Designing a minibinder against the RsbW kinase of Ardenticatena maritima

The target was the serine/threonine-protein kinase RsbW from Ardenticatena maritima, and the binder was a helical protein of 85 residues.

Target sequence: MGFWRRNPSSQNQTATFDHAYHVVELNIPAEHRFLNVVGSCVEALFERMSNIPEREIKTYNTQLAVHEICTNIVNHAYKDIENGRIQVLFFLDEDAQQLEINLYDYGVRFDPSSVREPNLDEPQVHGYGLFLVRQLVDEVVYTPEASRNHWRLVVKW

Starting binder: MTTDEQILEIFAKIFEFIKDNPKENPDETLTEYADRAADKIREELGDEFDIDDDILDVAARLARYFADGSPDEIDFFIAALERKQ

A model of the two together, with the target as the first chain:
Amino acid sequence: MGFWRRNPSSQNQTATFDHAYHVVELNIPAEHRFLNVVGSCVEALFERMSNIPEREIKTYNTQLAVHEICTNIVNHAYKDIENGRIQVLFFLDEDAQQLEINLYDYGVRFDPSSVREPNLDEPQVHGYGLFLVRQLVDEVVYTPEASRNHWRLVVKW
Amino acid sequence: MTTDEQILEIFAKIFEFIKDNPKENPDETLTEYADRAADKIREELGDEFDIDDDILDVAARLARYFADGSPDEIDFFIAALERKQ
């Protein structure tokens, strides 16, 4: 009966408090009909905060930016892959006046060895779409991680 | 001469087109509307700008987005793009 070992063997709960900084986590099917759930979450979060200059503009810009990223995930990362999912973590820091949105997918990533000789004259799924996102939010970063794709968006006010 | 300023101008004109040409036919799917809007954007802007397939793919996605959502919000995006210039 080992359930009541010494209460802290050494590491007591610091990691639990690190997760308290994201205020919402969504895990949705990577399907176009569910993408509005993410945009609704953006709107709801902005409505819970005070003192956001031009709240409506920030909300609409952030909603379009997130939608563009999610559409890229659905159309590119999960092309021909069934049952793909998008995980979205919202980190709100009211003292820094910042909303950070982290999107993760487990679909296909860009890999130069898997794309046979990229043609710069061919359309890229995230070329001008990513340009637009950069105009709408303060930061957007794509990072291919070991087991997943990571998109980080930052909106400041 | 495809500068960031040129790209911003193209997007502003795409948003203006979508604002002026909303989806009104209930028998037209969102995809059919988006494709038709992109074809019209190529026709109207192609004489002044080099409109490639990547820009048109974004235009179709934007047309779909506003037709599925709230088209009245589009003026905020036009304003946002103008502030970046």

The site was mostly helical. It took in the target's Tyr60, Asn61, Leu64 and Glu68 along one stretch, and Tyr128, Phe131, Leu132 and Gln135 along another. All structures and outcomes here were predicted by a model, and none was tested experimentally. Each mutant was made from the best design so far and compared with it.

1. Against the starting design, G69H with F77I was predicted to give a better binder. The binder's loop position 69 made no steady target contact as either residue. In helix 4, Ile77 met the same target residues as Phe77 had: Tyr60, Asn61, Leu64 and Leu136. The binder's Arg83 also gained a salt bridge to the target's Glu54. The smaller side chain may have let the helix settle closer, but neither substitution was tested alone. Both were carried forward.

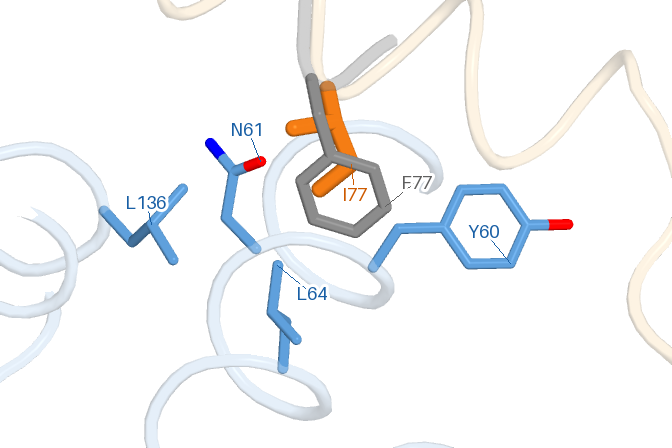
F77I beside the target's Tyr60, Asn61, Leu64 and Leu136, with the old side chain gray, the new one orange and target residues blue. The close-ups each come from a single predicted structure, whose polar contacts are dashed; a bond that most other predictions lack is treated as absent in the text.

2. Next came D4M with L62Y, and predicted affinity worsened greatly. Met4 in helix 1 kept the target's Phe131 and added Leu120. Tyr62 in helix 3 kept the target's Leu64 and Leu132 and hydrogen-bonded to Glu68. Although the binder's Leu81 gained the target's Leu132, its Phe15 lost Leu64 and its Ile77 lost Tyr60. The bulky ring may have displaced neighboring side chains, though Met4 could share the blame.

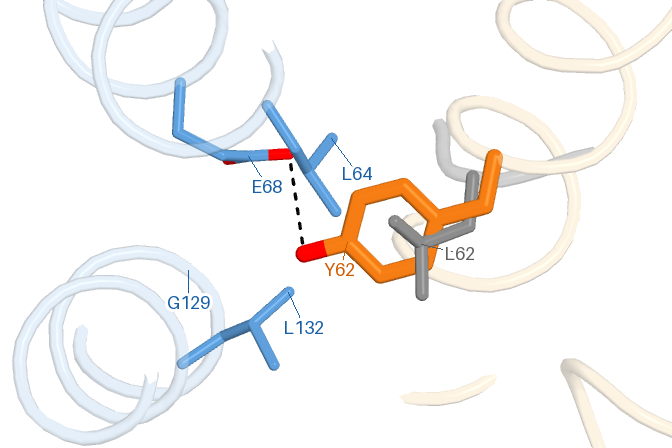
L62Y with the target's Leu64, Glu68, Gly129 and Leu132.

3. For the binder in complex with the target, E73Q was computed to be affinity-neutral. Glutamate and glutamine both rested against the target's Tyr60 from helix 4, suggesting that this contact did not need a charge. Glu73 stayed.

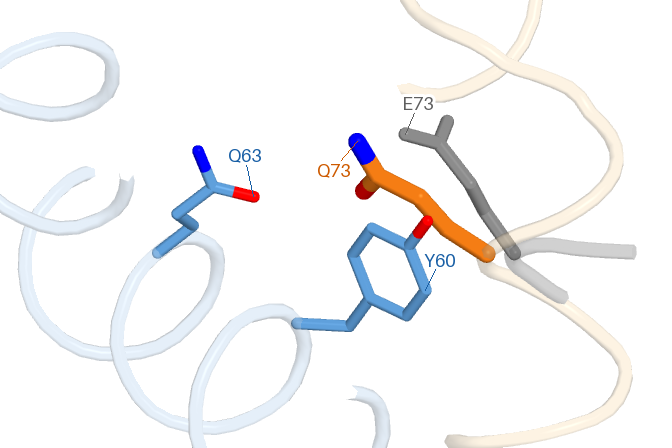
E73Q with the target's Tyr60 and Gln63.

4. The predicted verdict on R64E was essentially unchanged binding. The binder's position 64, in helix 3, had no lasting target contact before or after, which probably explains why reversing its charge mattered so little.

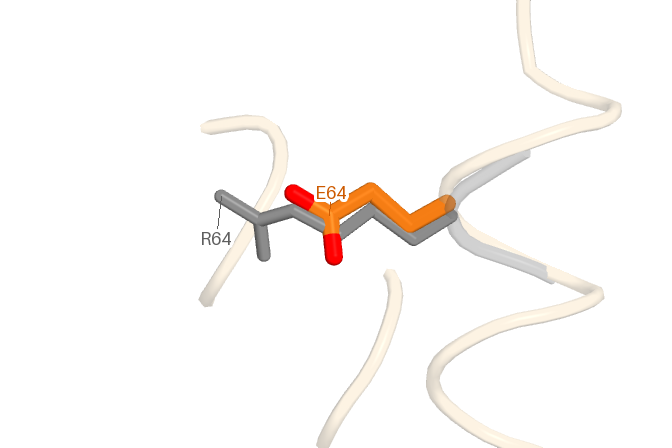
R64E, with no target residue close enough to be drawn.

5. For the R61V and L81I mutant, modelled binding deteriorated sharply. Val61 in helix 3 still touched the target's Thr71 but could not replace arginine's salt bridge to Glu68. In helix 4, Leu81 had lain against the target's Gln135, whereas Ile81 only grazed Leu132. Either loss could have been costly, and the pair did not separate them.

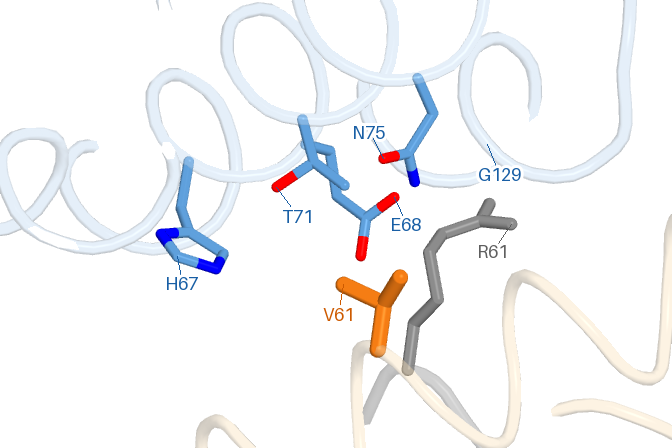
R61V with the target's His67, Glu68, Thr71, Asn75 and Gly129.

6. The predicted effect of I7P with L62F on binding was unfavorable. Pro7 kept the target's Phe131 but lost Tyr128, and proline tends to distort a helix. Phe62 added the target's Glu68 to leucine's contacts, and the binder's Leu81 gained Leu132. Meanwhile, the binder's Asp4 and Phe11 lost the target's Phe131, and its Phe15 lost Leu64. That last loss had now accompanied both rings at position 62, hinting at crowding, although neither ring was tested alone.

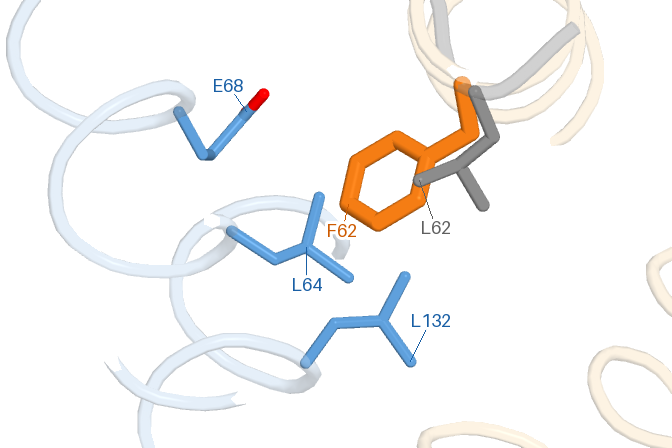
L62F with the target's Leu64, Glu68 and Leu132.

7. Against the best design so far, I7F with F11I was predicted to leave a far poorer binder. In helix 1, Ile7 and Phe11 had both nestled against the target's Tyr128 and Phe131, with Phe11 also reaching Leu132. The mutant could not be placed reliably on the target, so its contacts were unknown. The swap preserved overall composition, which suggests that this patch depended on where each shape sat.

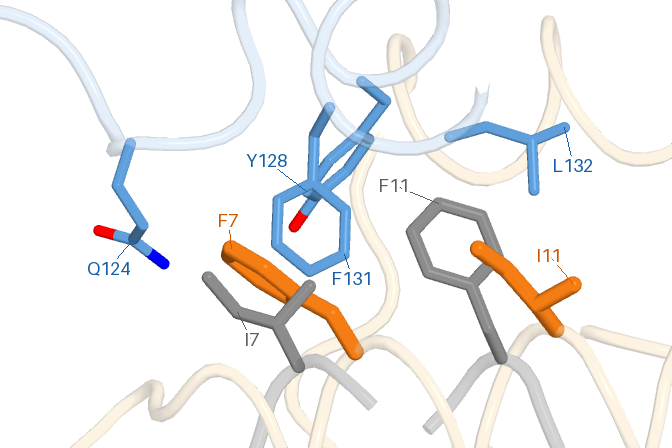
I7F and F11I with the target's Gln124, Tyr128, Phe131 and Leu132.

8. With E73T, predicted affinity for the target was maintained. Threonine leaned on the target's Tyr60 just as glutamate and glutamine had, so neither length nor charge seemed critical here. Glu73 again stayed.

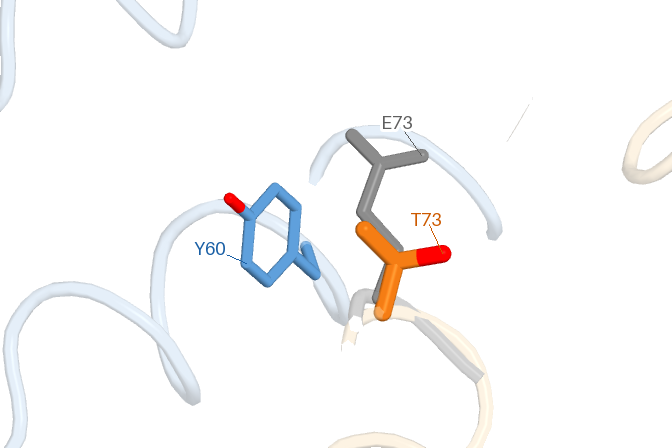
E73T with the target's Tyr60.

9. In the modelled complex, D4V with F76L was roughly affinity-neutral. Val4 kept aspartate's contact with the target's Phe131. In helix 4, Leu76 held the target's Ile57 and Tyr60 but not Glu56, which Phe76 had reached. The binder's Ile77 also lost the target's Asn61 and Leu136. These contacts may have been dispensable, or the two substitutions may have offset each other. Neither was kept.

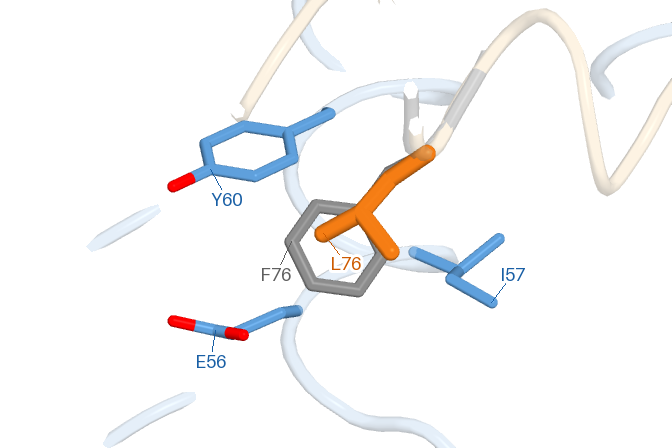
F76L with the target's Glu56, Ile57 and Tyr60.

10. The computed verdict on L81T was reduced binding. Leucine's contact with the target's Gln135 gave way to a glancing touch on Gln135 and Leu136, and the binder's Ile77 lost Asn61 and Leu136. Threonine, like isoleucine earlier, branches close to the backbone and probably lacked the reach to fill leucine's place.

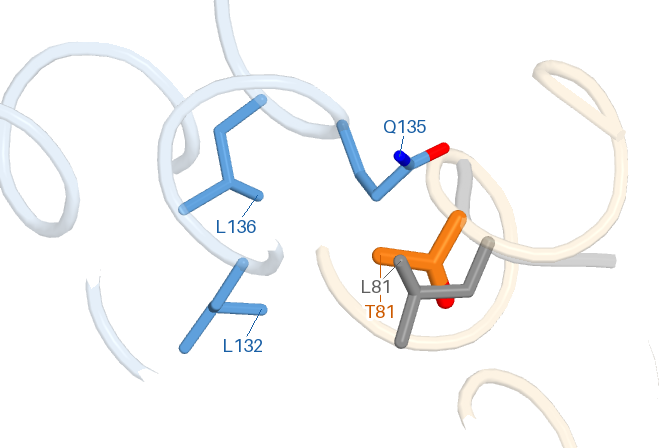
L81T with the target's Leu132, Gln135 and Leu136.

11. For the A80S mutant, binding was predicted to improve. Ala80 in helix 4 had only brushed the target's Ile57 and Asn61, whereas Ser80 hydrogen-bonded to Asn61. A small hydroxyl group plausibly gave that amide a partner without adding much bulk. The gain came even though the binder's Ile77 lost the target's Asn61 and Leu136. A80S was carried forward.

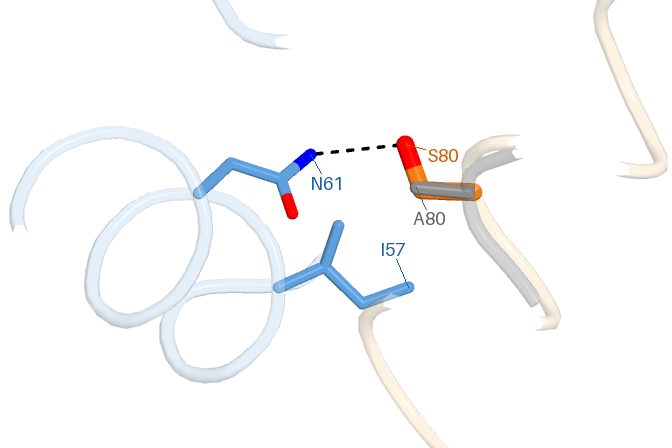
A80S with the target's Ile57 and Asn61.

12. The modelled effect of I55A with Y65F on binding was strongly unfavorable. Both helix 3 positions kept their target partners, Tyr128 for Ala55 and Leu64 and His67 for Phe65. The binder's Lys84, however, lost a hydrogen bond to the backbone of the target's Gln135. Alanine presumably covered less of Tyr128, and phenylalanine lacked tyrosine's hydroxyl, but the contacts did not fully explain so large a drop.

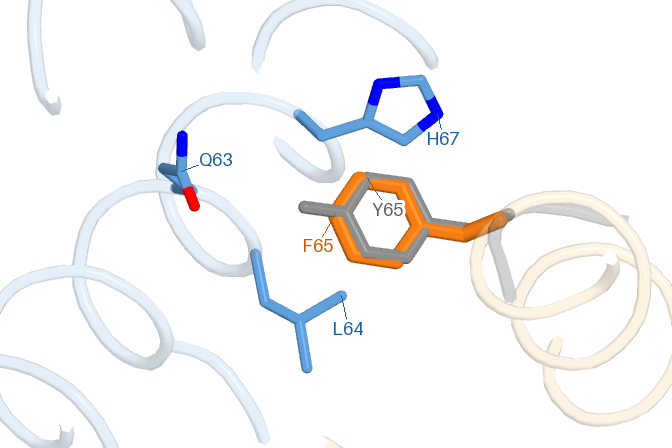
Y65F with the target's Gln63, Leu64 and His67.

13. Against the best design so far, T2M with I51D was predicted to leave binding about the same. Neither loop position had been in steady contact with the target. Met2 now reached the target's Tyr128, Asp51 stayed clear, and the binder's Phe11 lost Leu132. The extra contact from near the chain's end brought no net benefit, and neither substitution was kept.

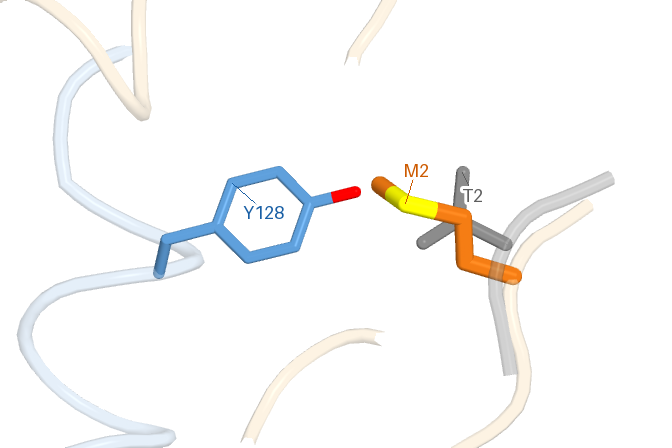
T2M with the target's Tyr128.

14. Next was I77Y, and predicted affinity worsened. Ile77 had by now been resting only on the target's Tyr60. Tyr77 kept that contact, added Leu64 and hydrogen-bonded to the backbone of Tyr60, but the binder's Lys84 lost its backbone hydrogen bond to the target's Gln135. A large ring may have shifted helix 4, which would also fit the earlier improvement when Phe77 was replaced.

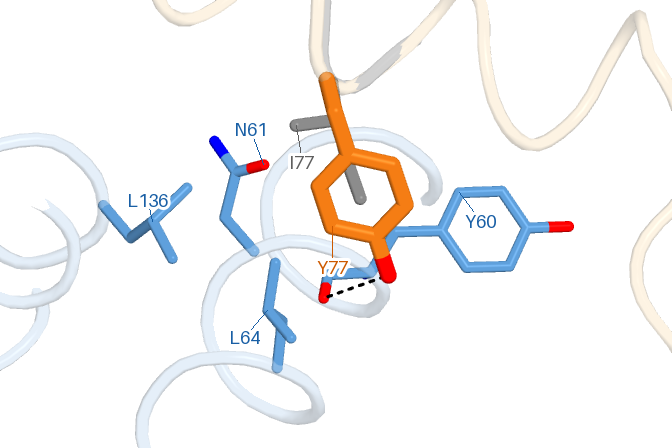
I77Y with the target's Tyr60, Asn61, Leu64 and Leu136.

15. For the complex, L45I was computed to be an affinity-neutral change. This conservative swap lay in the binder's helix 2, where neither side chain engaged the target steadily. Leu45 stayed.

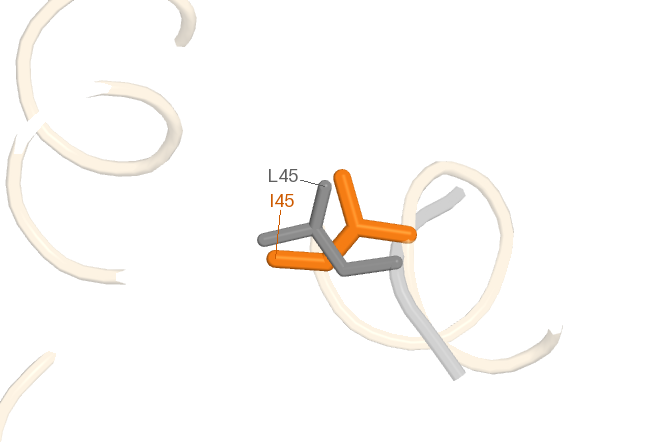
L45I, with no target residue near enough to be shown.

16. The predicted verdict on R64E, now in the design carrying Ser80, was again little change in binding. Neither arginine nor glutamate held a steady target contact, and Arg64 stayed.

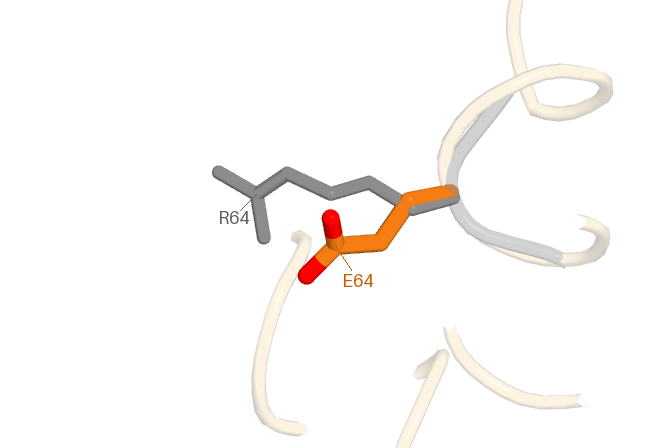
R64E, with no target residue within drawing range.

The best design overall was mutant 11, carrying G69H, F77I and A80S. It was predicted to bind far better than the starting design, with a confidently modelled interface.

Final binder: MTTDEQILEIFAKIFEFIKDNPKENPDETLTEYADRAADKIREELGDEFDIDDDILDVAARLARYFADHSPDEIDFIIASLERKQ

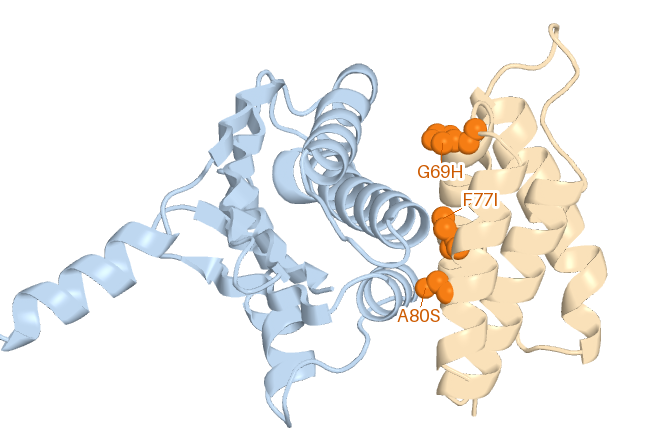
The final complex, with the target pale blue, the binder pale orange and the side chains that differ from the start as orange spheres.

For this target, the predictions favored a closely fitted hydrophobic surface with a few well-placed polar partners. The binder's Ile7, Phe11 and Ile55 covered the target's Tyr128, with Ile7 and Phe11 also meeting Phe131. The binder's Leu62 bridged the target's Leu64 and Leu132, and its Tyr65 lay against Leu64 and His67. These residues looked worth keeping, though all were changed only in paired substitutions. Helix 4 did best with a compact isoleucine at 77, a serine at 80 to pair with the target's Asn61, and a leucine at 81 against Gln135. The binder's Arg61, Arg83 and Lys84 supplied polar links to the target's Glu68, Glu54 and Gln135 backbone, respectively.

The predictions argued against tyrosine at binder position 77 and threonine at 81. Less directly, they disfavored rings at 62, proline at 7, swapping residues 7 and 11, shrinking Ile55 and removing Arg61. Positions 45, 64 and 73 tolerated the substitutions tried. An added hydrogen bond coincided with better predicted binding when it came from a small serine, but with worse when it came from a tyrosine and other contacts gave way.